# Designing a minibinder for a gammaproteobacterial peptidase

A phenylalanine stands out from a helix of this peptidase from Gammaproteobacteria, among small and mostly nonpolar neighbors. A 68-residue minibinder with four helices is modelled against that site. All structures here come from models, and the effects on binding are predicted by scoring them rather than measured.

Target sequence: MIAALAAVAGLSGCVSNDTSGLLGAGMTAFEGVTLSKAELQAEASLSAKQMDTENKLSAPNSRYSKRLARLTEKLTSIDGTPLNFAVYESDEINAFAMPDGTVRVYSGLMDVMDDNELMAVIGHEVGHVKFEHSLNQYKTAYLTEAAKQAAASTGGVLGSLASSQYGDIGAKFLNAQFSQQDELESDSYGVEVLCQLGMDPYGAMRAQEKLMKHAGNGGGLFSSHPATDTRIEKARKAAAESSCGS

Starting binder: GLRRELRELQEAVDGMTPEELDEFYREAEKRARTPERRRRIRELAADPNRRDIFKRAVYIYFKHLLSQ

The predicted pose of the binder on its target:
């Protein structure tokens, strides 16, 4: 028996009073699917803010923050999306970029990467923003949370999500894998970024090799972006073929 | 499961009267948080194919969930 229709105002003409929970799911689907890119970026900004409260942001004057600021000083936007960089202090080897341009780099990753390798990872994450891989992945996480919320209530997603729900969406986003094609596209962009900055384009290949060596169970950058021999070899070829690699 | 829920929701939307569709779109507009979003919903509500727009959104939503 589906929940009573009375909770959804004005839908009294349905044949069955049991459809109100189902039409609440319909409202959630409609609202989520019809969000524009700009609206999804605004929602992702709320997830990013919640994630910042759930992590230890490195102080702006820390050695980690100063290193990151130096490396990213010329990366102020990508295709009209402003980029915002900060460090999470954690032993985890990880980084991510939200579709709103929020980029977070974990100090554990910074501890194992030289500047060229780290910049390749940063460029890879920015590539996911540039090619809308992050936007699509965030939309999926958002719709999944919206479905869970609609099952628990008659109101669907669109009153106002609680801060913890934005955190849950952020966690779903981080735990999902990008497709192999998305990874390869962002790998190529990472090499391009190194070249544009006058850095060693082979840093991309070496970053992939280090990620393979540091692979662990159950999380981190390797889990969401599995390094493979194919990615390593294509990063090597992209560097060799780049205008700055010879 | 999700396939049954998709089918049942599509059938429910097929059964909505024009007045029920008006009320659905009015509620969606009321829930919108920005003037741009309200304008977009009003445009969708005025579309002669607004039922199919709603059904397509439901299909896309459940297809994404099923692909997870």
């Amino acid at each position: 028996m589906i929940a009573a229709l009375a909770a959804v105002a004005g839908l009294s003409g349905c044949v069955s009073n049991d459809t109100s929970g189902l039409l609440g799911a319909g409202m959630t689907a409609f609202e989520g699917v019809t969000l524009s890119k700009a609206e999804l970026q605004a929602e992702a900004s709320l997830s990013a803010k919640q994630m910042d409260t759930e992590n230890k942001l490195s102080a702006p004057n820390s050695r980690y923050s100063k290193r990151l600021a130096r490396l990213t000083e010329k990366l102020t936007s990508i295709d009209g999306t402003p980029l915002n960089f900060a460090v999470y202090e954690s032993d985890e080897i990880n980084a991510f970029a939200m579709p709103d341009g929020t980029v977070r780099v974990y100090s554990g990753l910074m501890d194992v990467m030289d500047d060229n390798e780290l910049m390749a990872v940063i460029g890879h994450e920015v590539g996911h923003v540039k090619f809308e891989h992050s936007l699509n992945q965030y939309k999926t996480a958002y719709l999944t949370e919206a479905a869970k919320q609609a099952a628990a209530s008659t109101g669907g997603v669109l009153g106002s999500l609680a801060s913890s729900q934005y955190g849950d969406i952020g966690a779903k986003f981080l735990n999902a894998q990008f497709s192999q094609q998305d990874e390869l596209e962002s790998d190529s962009y990472g090499v391009e970024v190194l070249c544009q900055l006058g850095m060693d384009p082979y840093g991309a290949m070496r970053a992939q090799e280090k990620l393979m060596k540091h692979a662990g169970n159950g999380g981190g950058l390797f889990s969401s972006h599995p390094a493979t021999d194919t990615r390593i070899e294509k990063a090597r070829k992209a560097a060799a073929e780049s205008s700055c690699g010879s | 499961g999700l396939r049954r829920e998709l089918r049942e929701l599509q059938e429910a939307v097929d059964g909505m009267t024009p007045e029920e569709l008006d009320e659905f779109y009015r509620e969606a507009e009321k829930r919108a948080r920005t003037p741009e979003r309200r304008r977009r919903i009003r445009e969708l509500a005025a579309d002669p194919n607004r039922r199919d727009i709603f059904k397509r959104a439901v299909y896309i939503y459940f297809k994404h969930l099923l692909s997870q």

Each candidate makes one mutation in the binder and is compared with the best design so far.

## Phe30 and the binder's first helix

Phe54, in binder helix 4, rests against the target's Gly26 and Phe30. What happens with leucine in place of Phe54?

Result: Predicted affinity rises, and Leu54 is carried forward. It touches only Phe30, which binder Ile41 now reaches too. The smaller side chain may let its neighbors settle around the target's ring.

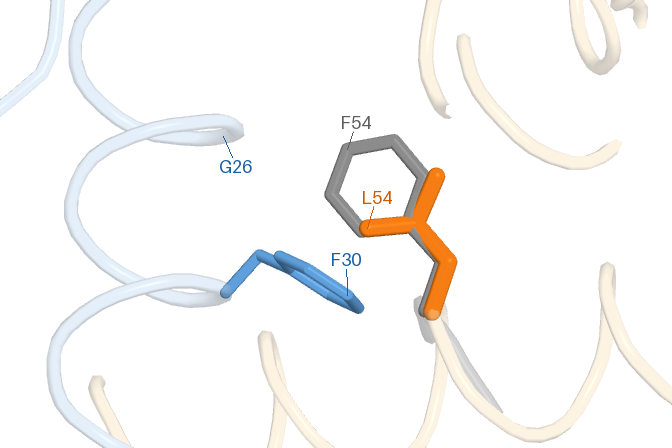
Leucine in place of Phe54 near Gly26 and Phe30, with the old side chain gray, the new one orange and target residues blue. Each close-up shows one of several predicted models, with close polar atoms joined by dashes; only those that persist from model to model count as bonds in the text.

Glu8, in helix 1, has no steady contact with the target. What does arginine in place of Glu8 do?

Result: Predicted binding is about the same, so Glu8 stays. The arginine finds no lasting partner either, which probably explains why reversing the charge matters little.

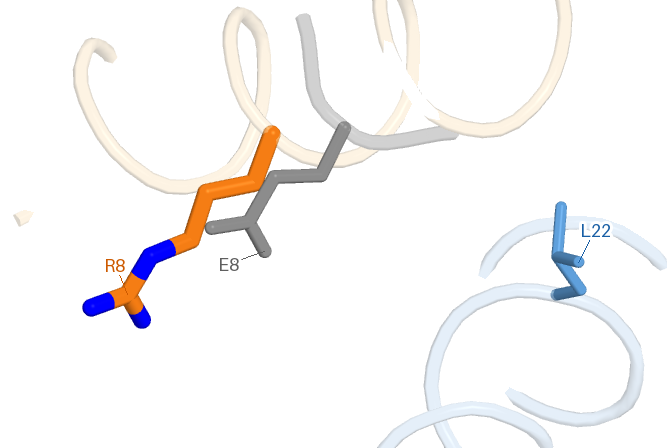
Arginine in place of Glu8, with target Leu22.

## The polar patch at Thr34 and Glu39

Arg37, in helix 3, hydrogen-bonds to target Thr34, including its backbone, forms a salt bridge with Glu39 and leans on Leu158. How does histidine in place of Arg37 fare?

Result: Predicted affinity falls sharply. Histidine still hydrogen-bonds to Thr34 and touches Leu35 and Glu39, but the salt bridge and the bond to Thr34's backbone are gone. A shorter, mostly neutral ring seems a poor substitute for arginine's charged tip.

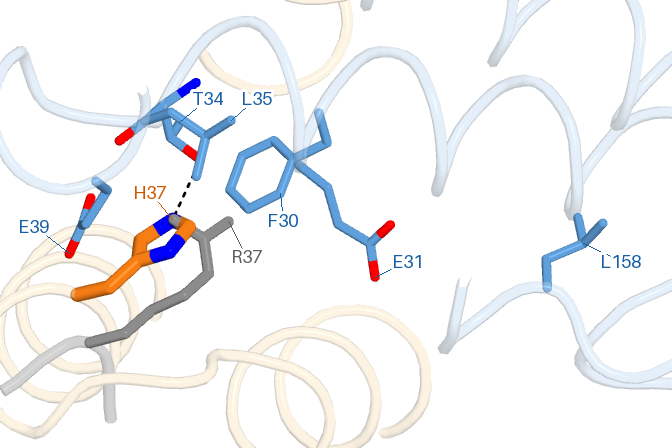
Histidine in place of Arg37, with target Thr34, Leu35, Glu39 and Leu158.

One turn along, Arg40 also bonds to the backbone of target Thr34 and pairs with Glu39. What about asparagine in place of Arg40?

Result: Predicted affinity hardly moves, and Arg40 is retained. The binder shifts, and asparagine hydrogen-bonds to Glu39. A neutral donor apparently suffices here, perhaps because Arg37 still supplies a positive charge.

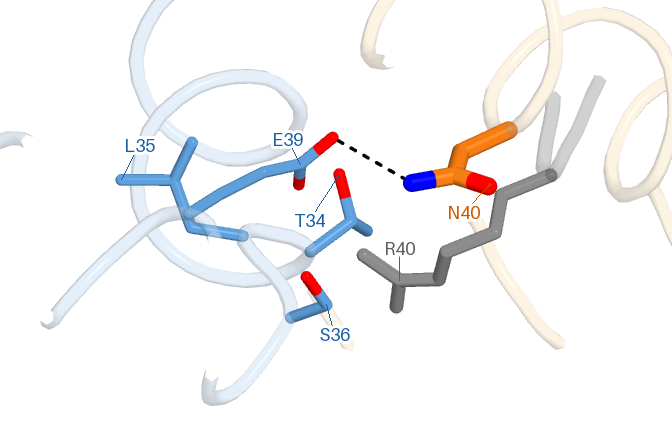
Asparagine in place of Arg40, with target Thr34 and Glu39.

## The surface at Ala147

Leu65, near the end of helix 4, sits against target Ala147. What follows from asparagine in place of Leu65?

Result: A large predicted loss. Asparagine leaves Ala147 and only grazes Thr144. A short polar amide is probably poor cover for alanine's methyl group.

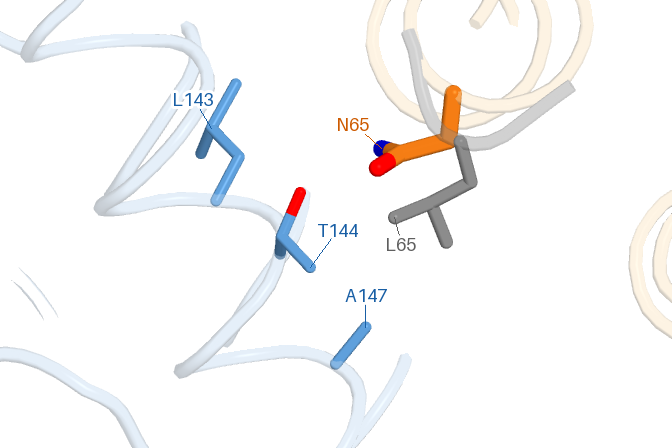
Asparagine in place of Leu65, with target Thr144 and Ala147.

And histidine in place of Leu65, facing the same target alanine?

Result: This mutation is expected to hurt badly, although histidine touches Thr144 and Ala147 and hydrogen-bonds to the backbone of Leu143. The added contacts evidently do not make up for leucine's nonpolar fit.

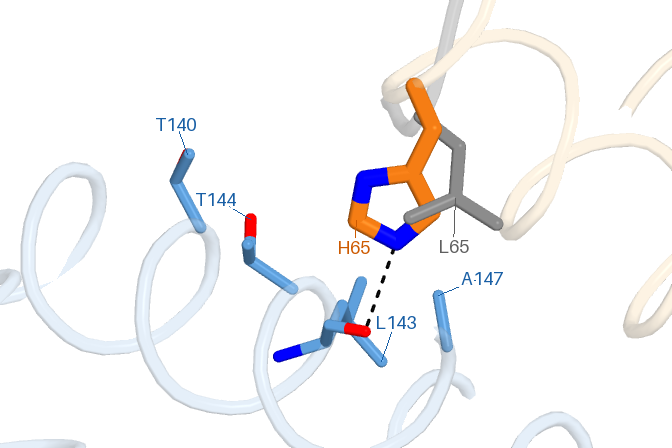
Histidine in place of Leu65, with target Leu143, Thr144 and Ala147.

## Helices 3 and 4 across the site

Binder Arg40 links to the target's Thr34 backbone and Glu39. What does glutamate in place of Arg40 bring?

Result: Predicted affinity decreases steeply. The binder shifts, and the glutamate merely brushes target Ser36. Since neutral asparagine is tolerated, the likely problem is repulsion from Glu39.

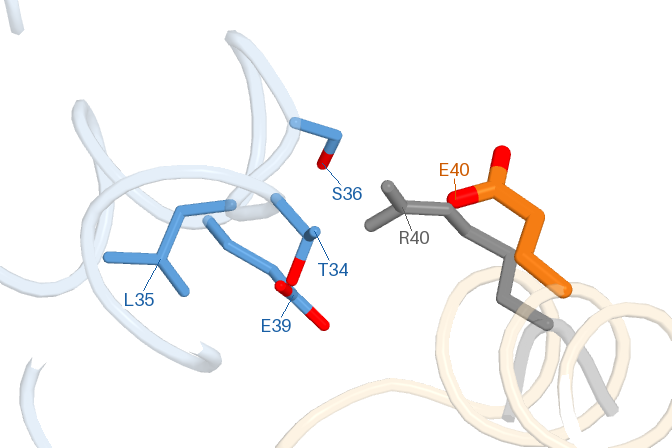
Glutamate in place of Arg40, with target Thr34, Ser36 and Glu39.

Binder Arg37 spans the target's Thr34, Glu39 and Leu158. How does the design respond to glycine in place of Arg37?

Result: The change is predicted to diminish binding greatly, and the binder cannot be placed with confidence. Glycine has no side chain to make those bonds, and may also loosen the helix.

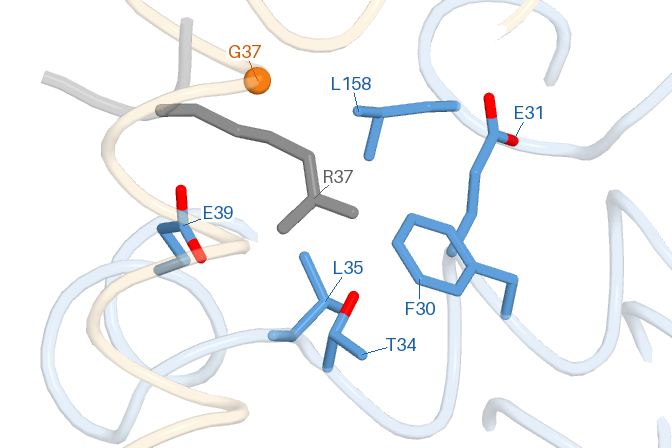
Glycine in place of Arg37, laid onto the earlier design's pose, with target Thr34, Glu39 and Leu158.

His64, in helix 4, lies against target Leu143. What is the effect of threonine in place of His64?

Result: A predicted gain, and Thr64 joins Leu54 in the best design so far. Threonine keeps Leu143 and also touches Thr140. Its compact, branched side chain may fit between them better than a ring.

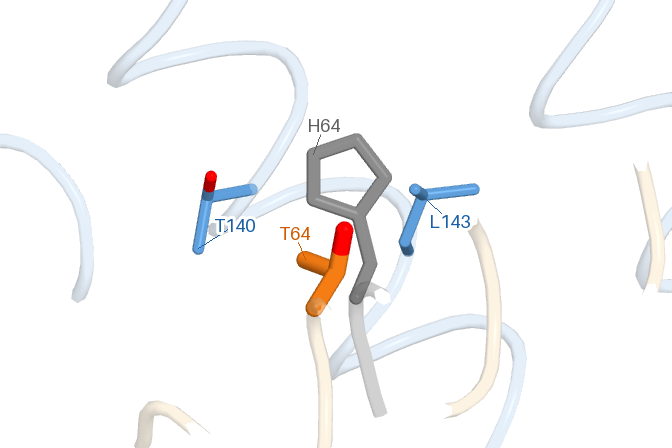
Threonine in place of His64, with target Thr140 and Leu143.

In this design, Arg37 bonds to target Thr34 and the backbone of Glu31, and pairs with Glu39. What comes of methionine in place of Arg37?

Result: Predicted affinity falls a long way, and the model settles on no reliable arrangement. Methionine is long and flexible but lacks charge and hydrogen-bond donors, so reach alone seems insufficient.

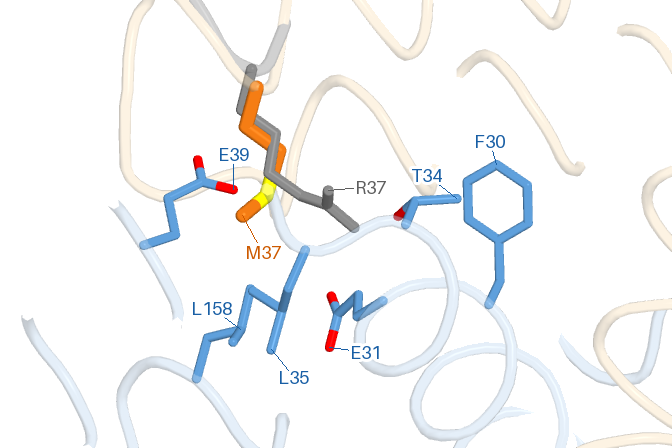
Methionine in place of Arg37, with target Glu31, Thr34 and Glu39.

Ala57, in helix 4, touches only target Val33. What happens with tyrosine in place of Ala57?

Result: The mutation is predicted to boost binding, and Tyr57 is kept. Its ring lies against Phe30, Val33 and Thr34, probably filling space that alanine leaves open. Binder Arg31 also gains contacts with the target loop at Gly156 and Leu158.

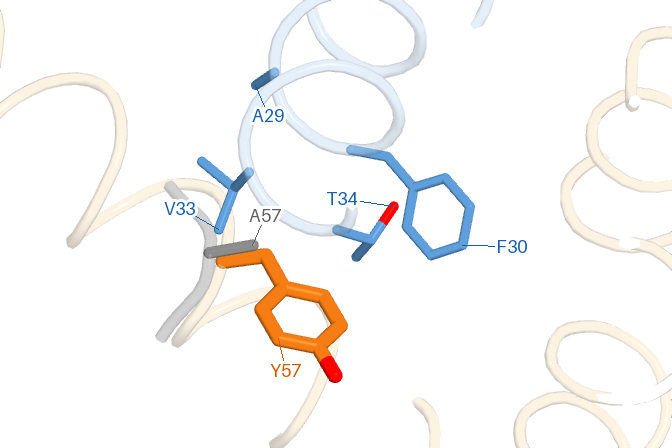
Tyrosine in place of Ala57, with target Phe30, Val33 and Thr34.

With Tyr57 present, Arg37 engages the target's Thr34, Glu39 and Leu158. How does phenylalanine in place of Arg37 compare?

Result: It is expected to hurt severely, leaving the binder's position uncertain. Like histidine, glycine and methionine, phenylalanine lacks the firmly charged tip that this spot appears to need.

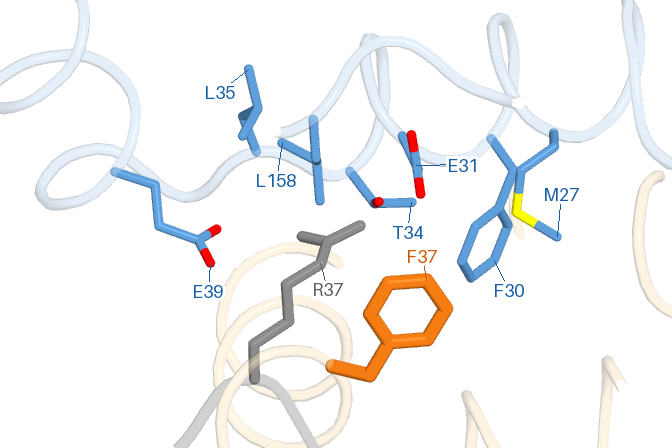
Phenylalanine in place of Arg37, laid onto the earlier design's pose, with target Thr34, Glu39 and Leu158.

Tyr61, in helix 4, bridges two target helices, touching Thr28, Ala29 and Val33 on one and Leu143 and Ala147 on the other. What about leucine in place of Tyr61?

Result: Predicted affinity decreases markedly. Leucine reaches only Ala29 and Leu143, suggesting that it is too small to fill the gap, despite being hydrophobic.

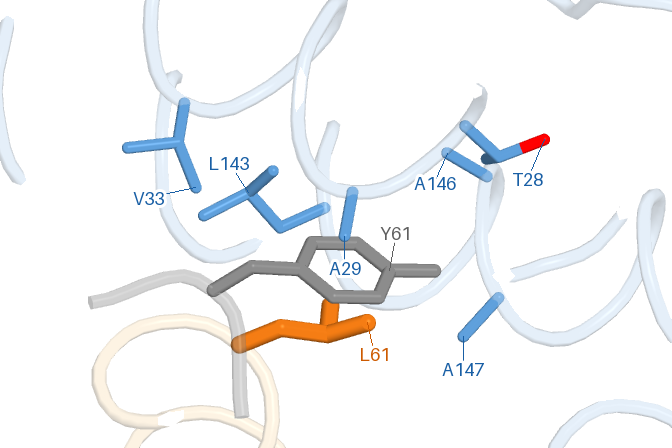
Leucine in place of Tyr61, with target Thr28, Ala29, Val33, Leu143 and Ala147.

## Helices 2 and 4 and their partners

Binder Arg31, in helix 2, lies along target Met27, forms a salt bridge with Glu31 and hydrogen-bonds to the backbones of Gly156 and Leu158. What does tyrosine in place of Arg31 do?

Result: A large predicted loss, with no dependable model of the complex. A rigid, neutral ring presumably cannot satisfy both the acid and the loop backbone.

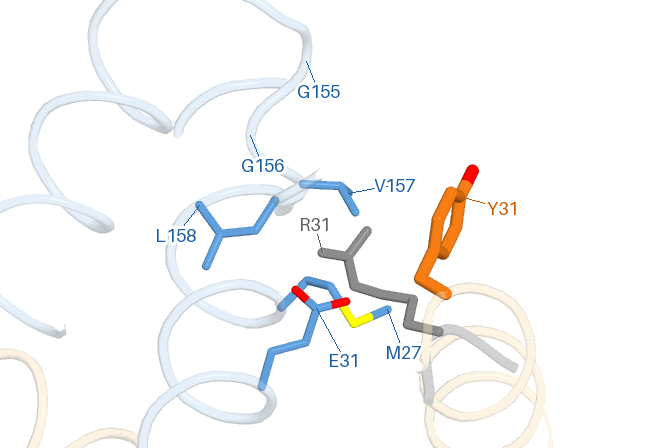
Tyrosine in place of Arg31, with target Met27, Glu31, Gly156 and Leu158.

Binder Leu65 still covers target Ala147. How does tryptophan in place of Leu65 fare?

Result: The swap is predicted to diminish binding strongly. Tryptophan touches Leu143, Thr144 and Ala147, but binder Thr64 and Gln68 lose Thr140. Its bulk may displace the helix end. Together with asparagine and histidine, this suggests that both size and nonpolar character matter.

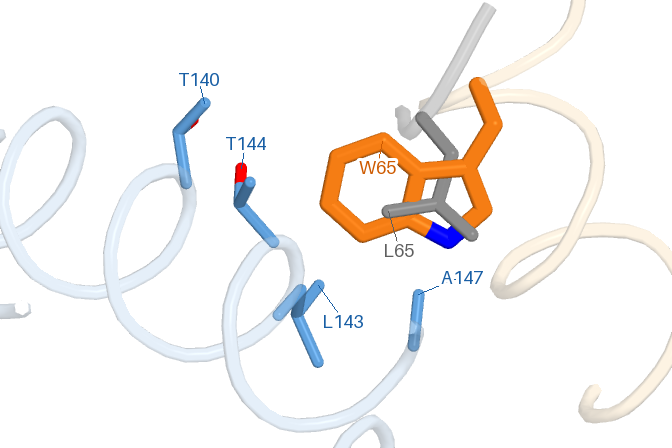
Tryptophan in place of Leu65, with target Thr140, Leu143, Thr144 and Ala147.

Tyr25, in helix 2, meets target Phe30. What changes with phenylalanine in place of Tyr25?

Result: Predicted binding is essentially unchanged, and Tyr25 stays. The contact with Phe30 persists, so the hydroxyl appears dispensable.

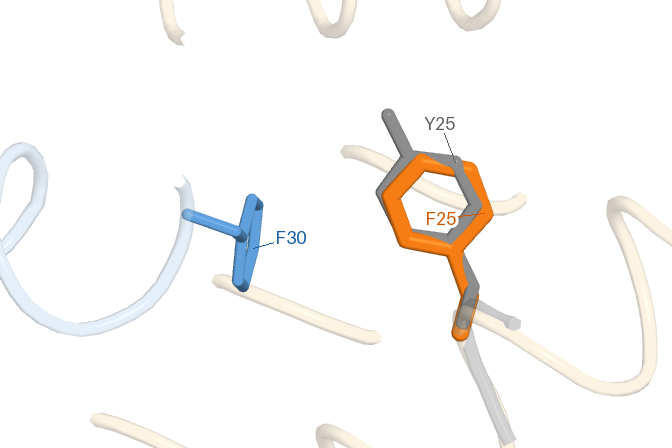
Phenylalanine in place of Tyr25, with target Phe30.

Binder Tyr61 stretches from the target's Thr28, Ala29 and Val33 to Leu143 and Ala147. What follows from serine in place of Tyr61?

Result: Predicted affinity falls heavily. The binder shifts, and serine retains only Ala29 and Leu143. As with leucine, the missing ring probably leaves the space between the helices underfilled.

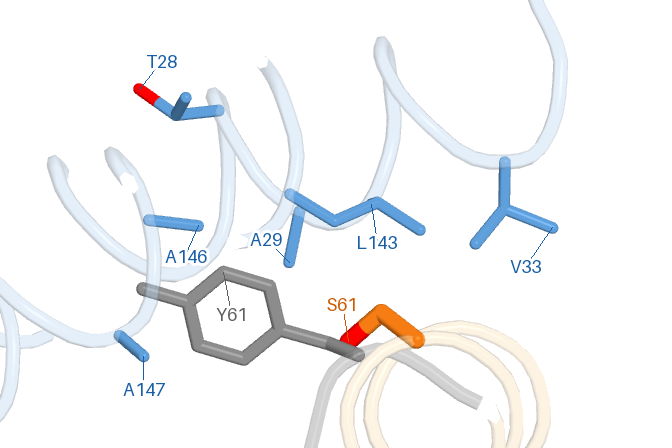
Serine in place of Tyr61, with target Thr28, Ala29, Val33, Leu143 and Ala147.

## What this target wants

The best design overall carries Leu54, Tyr57 and Thr64. Its modelled interface is confident, and its predicted binding is far better than that of the starting design.

Final binder: GLRRELRELQEAVDGMTPEELDEFYREAEKRARTPERRRRIRELAADPNRRDILKRYVYIYFKTLLSQ

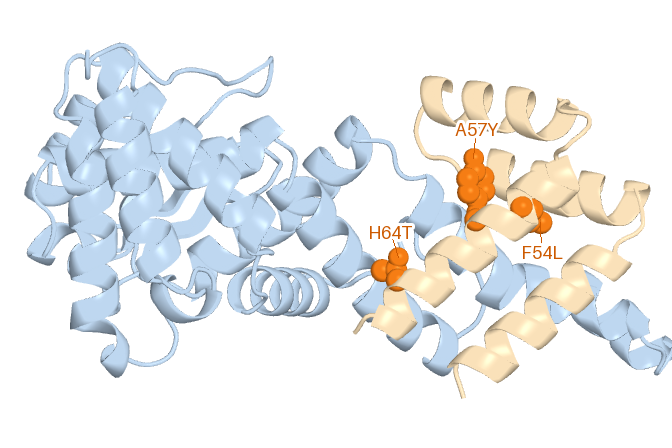
The final complex, with the target pale blue, the binder pale orange and side chains that differ from the start as orange spheres.

The predictions favor a nonpolar collar around target Phe30, with leucine at binder position 54, tyrosine at 57 and either tyrosine or phenylalanine at 25. Further along helix 4, they favor tyrosine's large ring at 61 to span the target helices, compact threonine at 64, and leucine at 65 against Ala147.

At the polar edge, they favor arginine at binder positions 31 and 37, each pairing with a target glutamate while hydrogen-bonding to target backbone. Position 40 accepts arginine or asparagine, and position 8 takes either charge.

The changes to avoid, by these predictions, are replacing Arg31 or Arg37, putting an acid at 40, shrinking Tyr61, and placing a polar or bulky side chain at 65.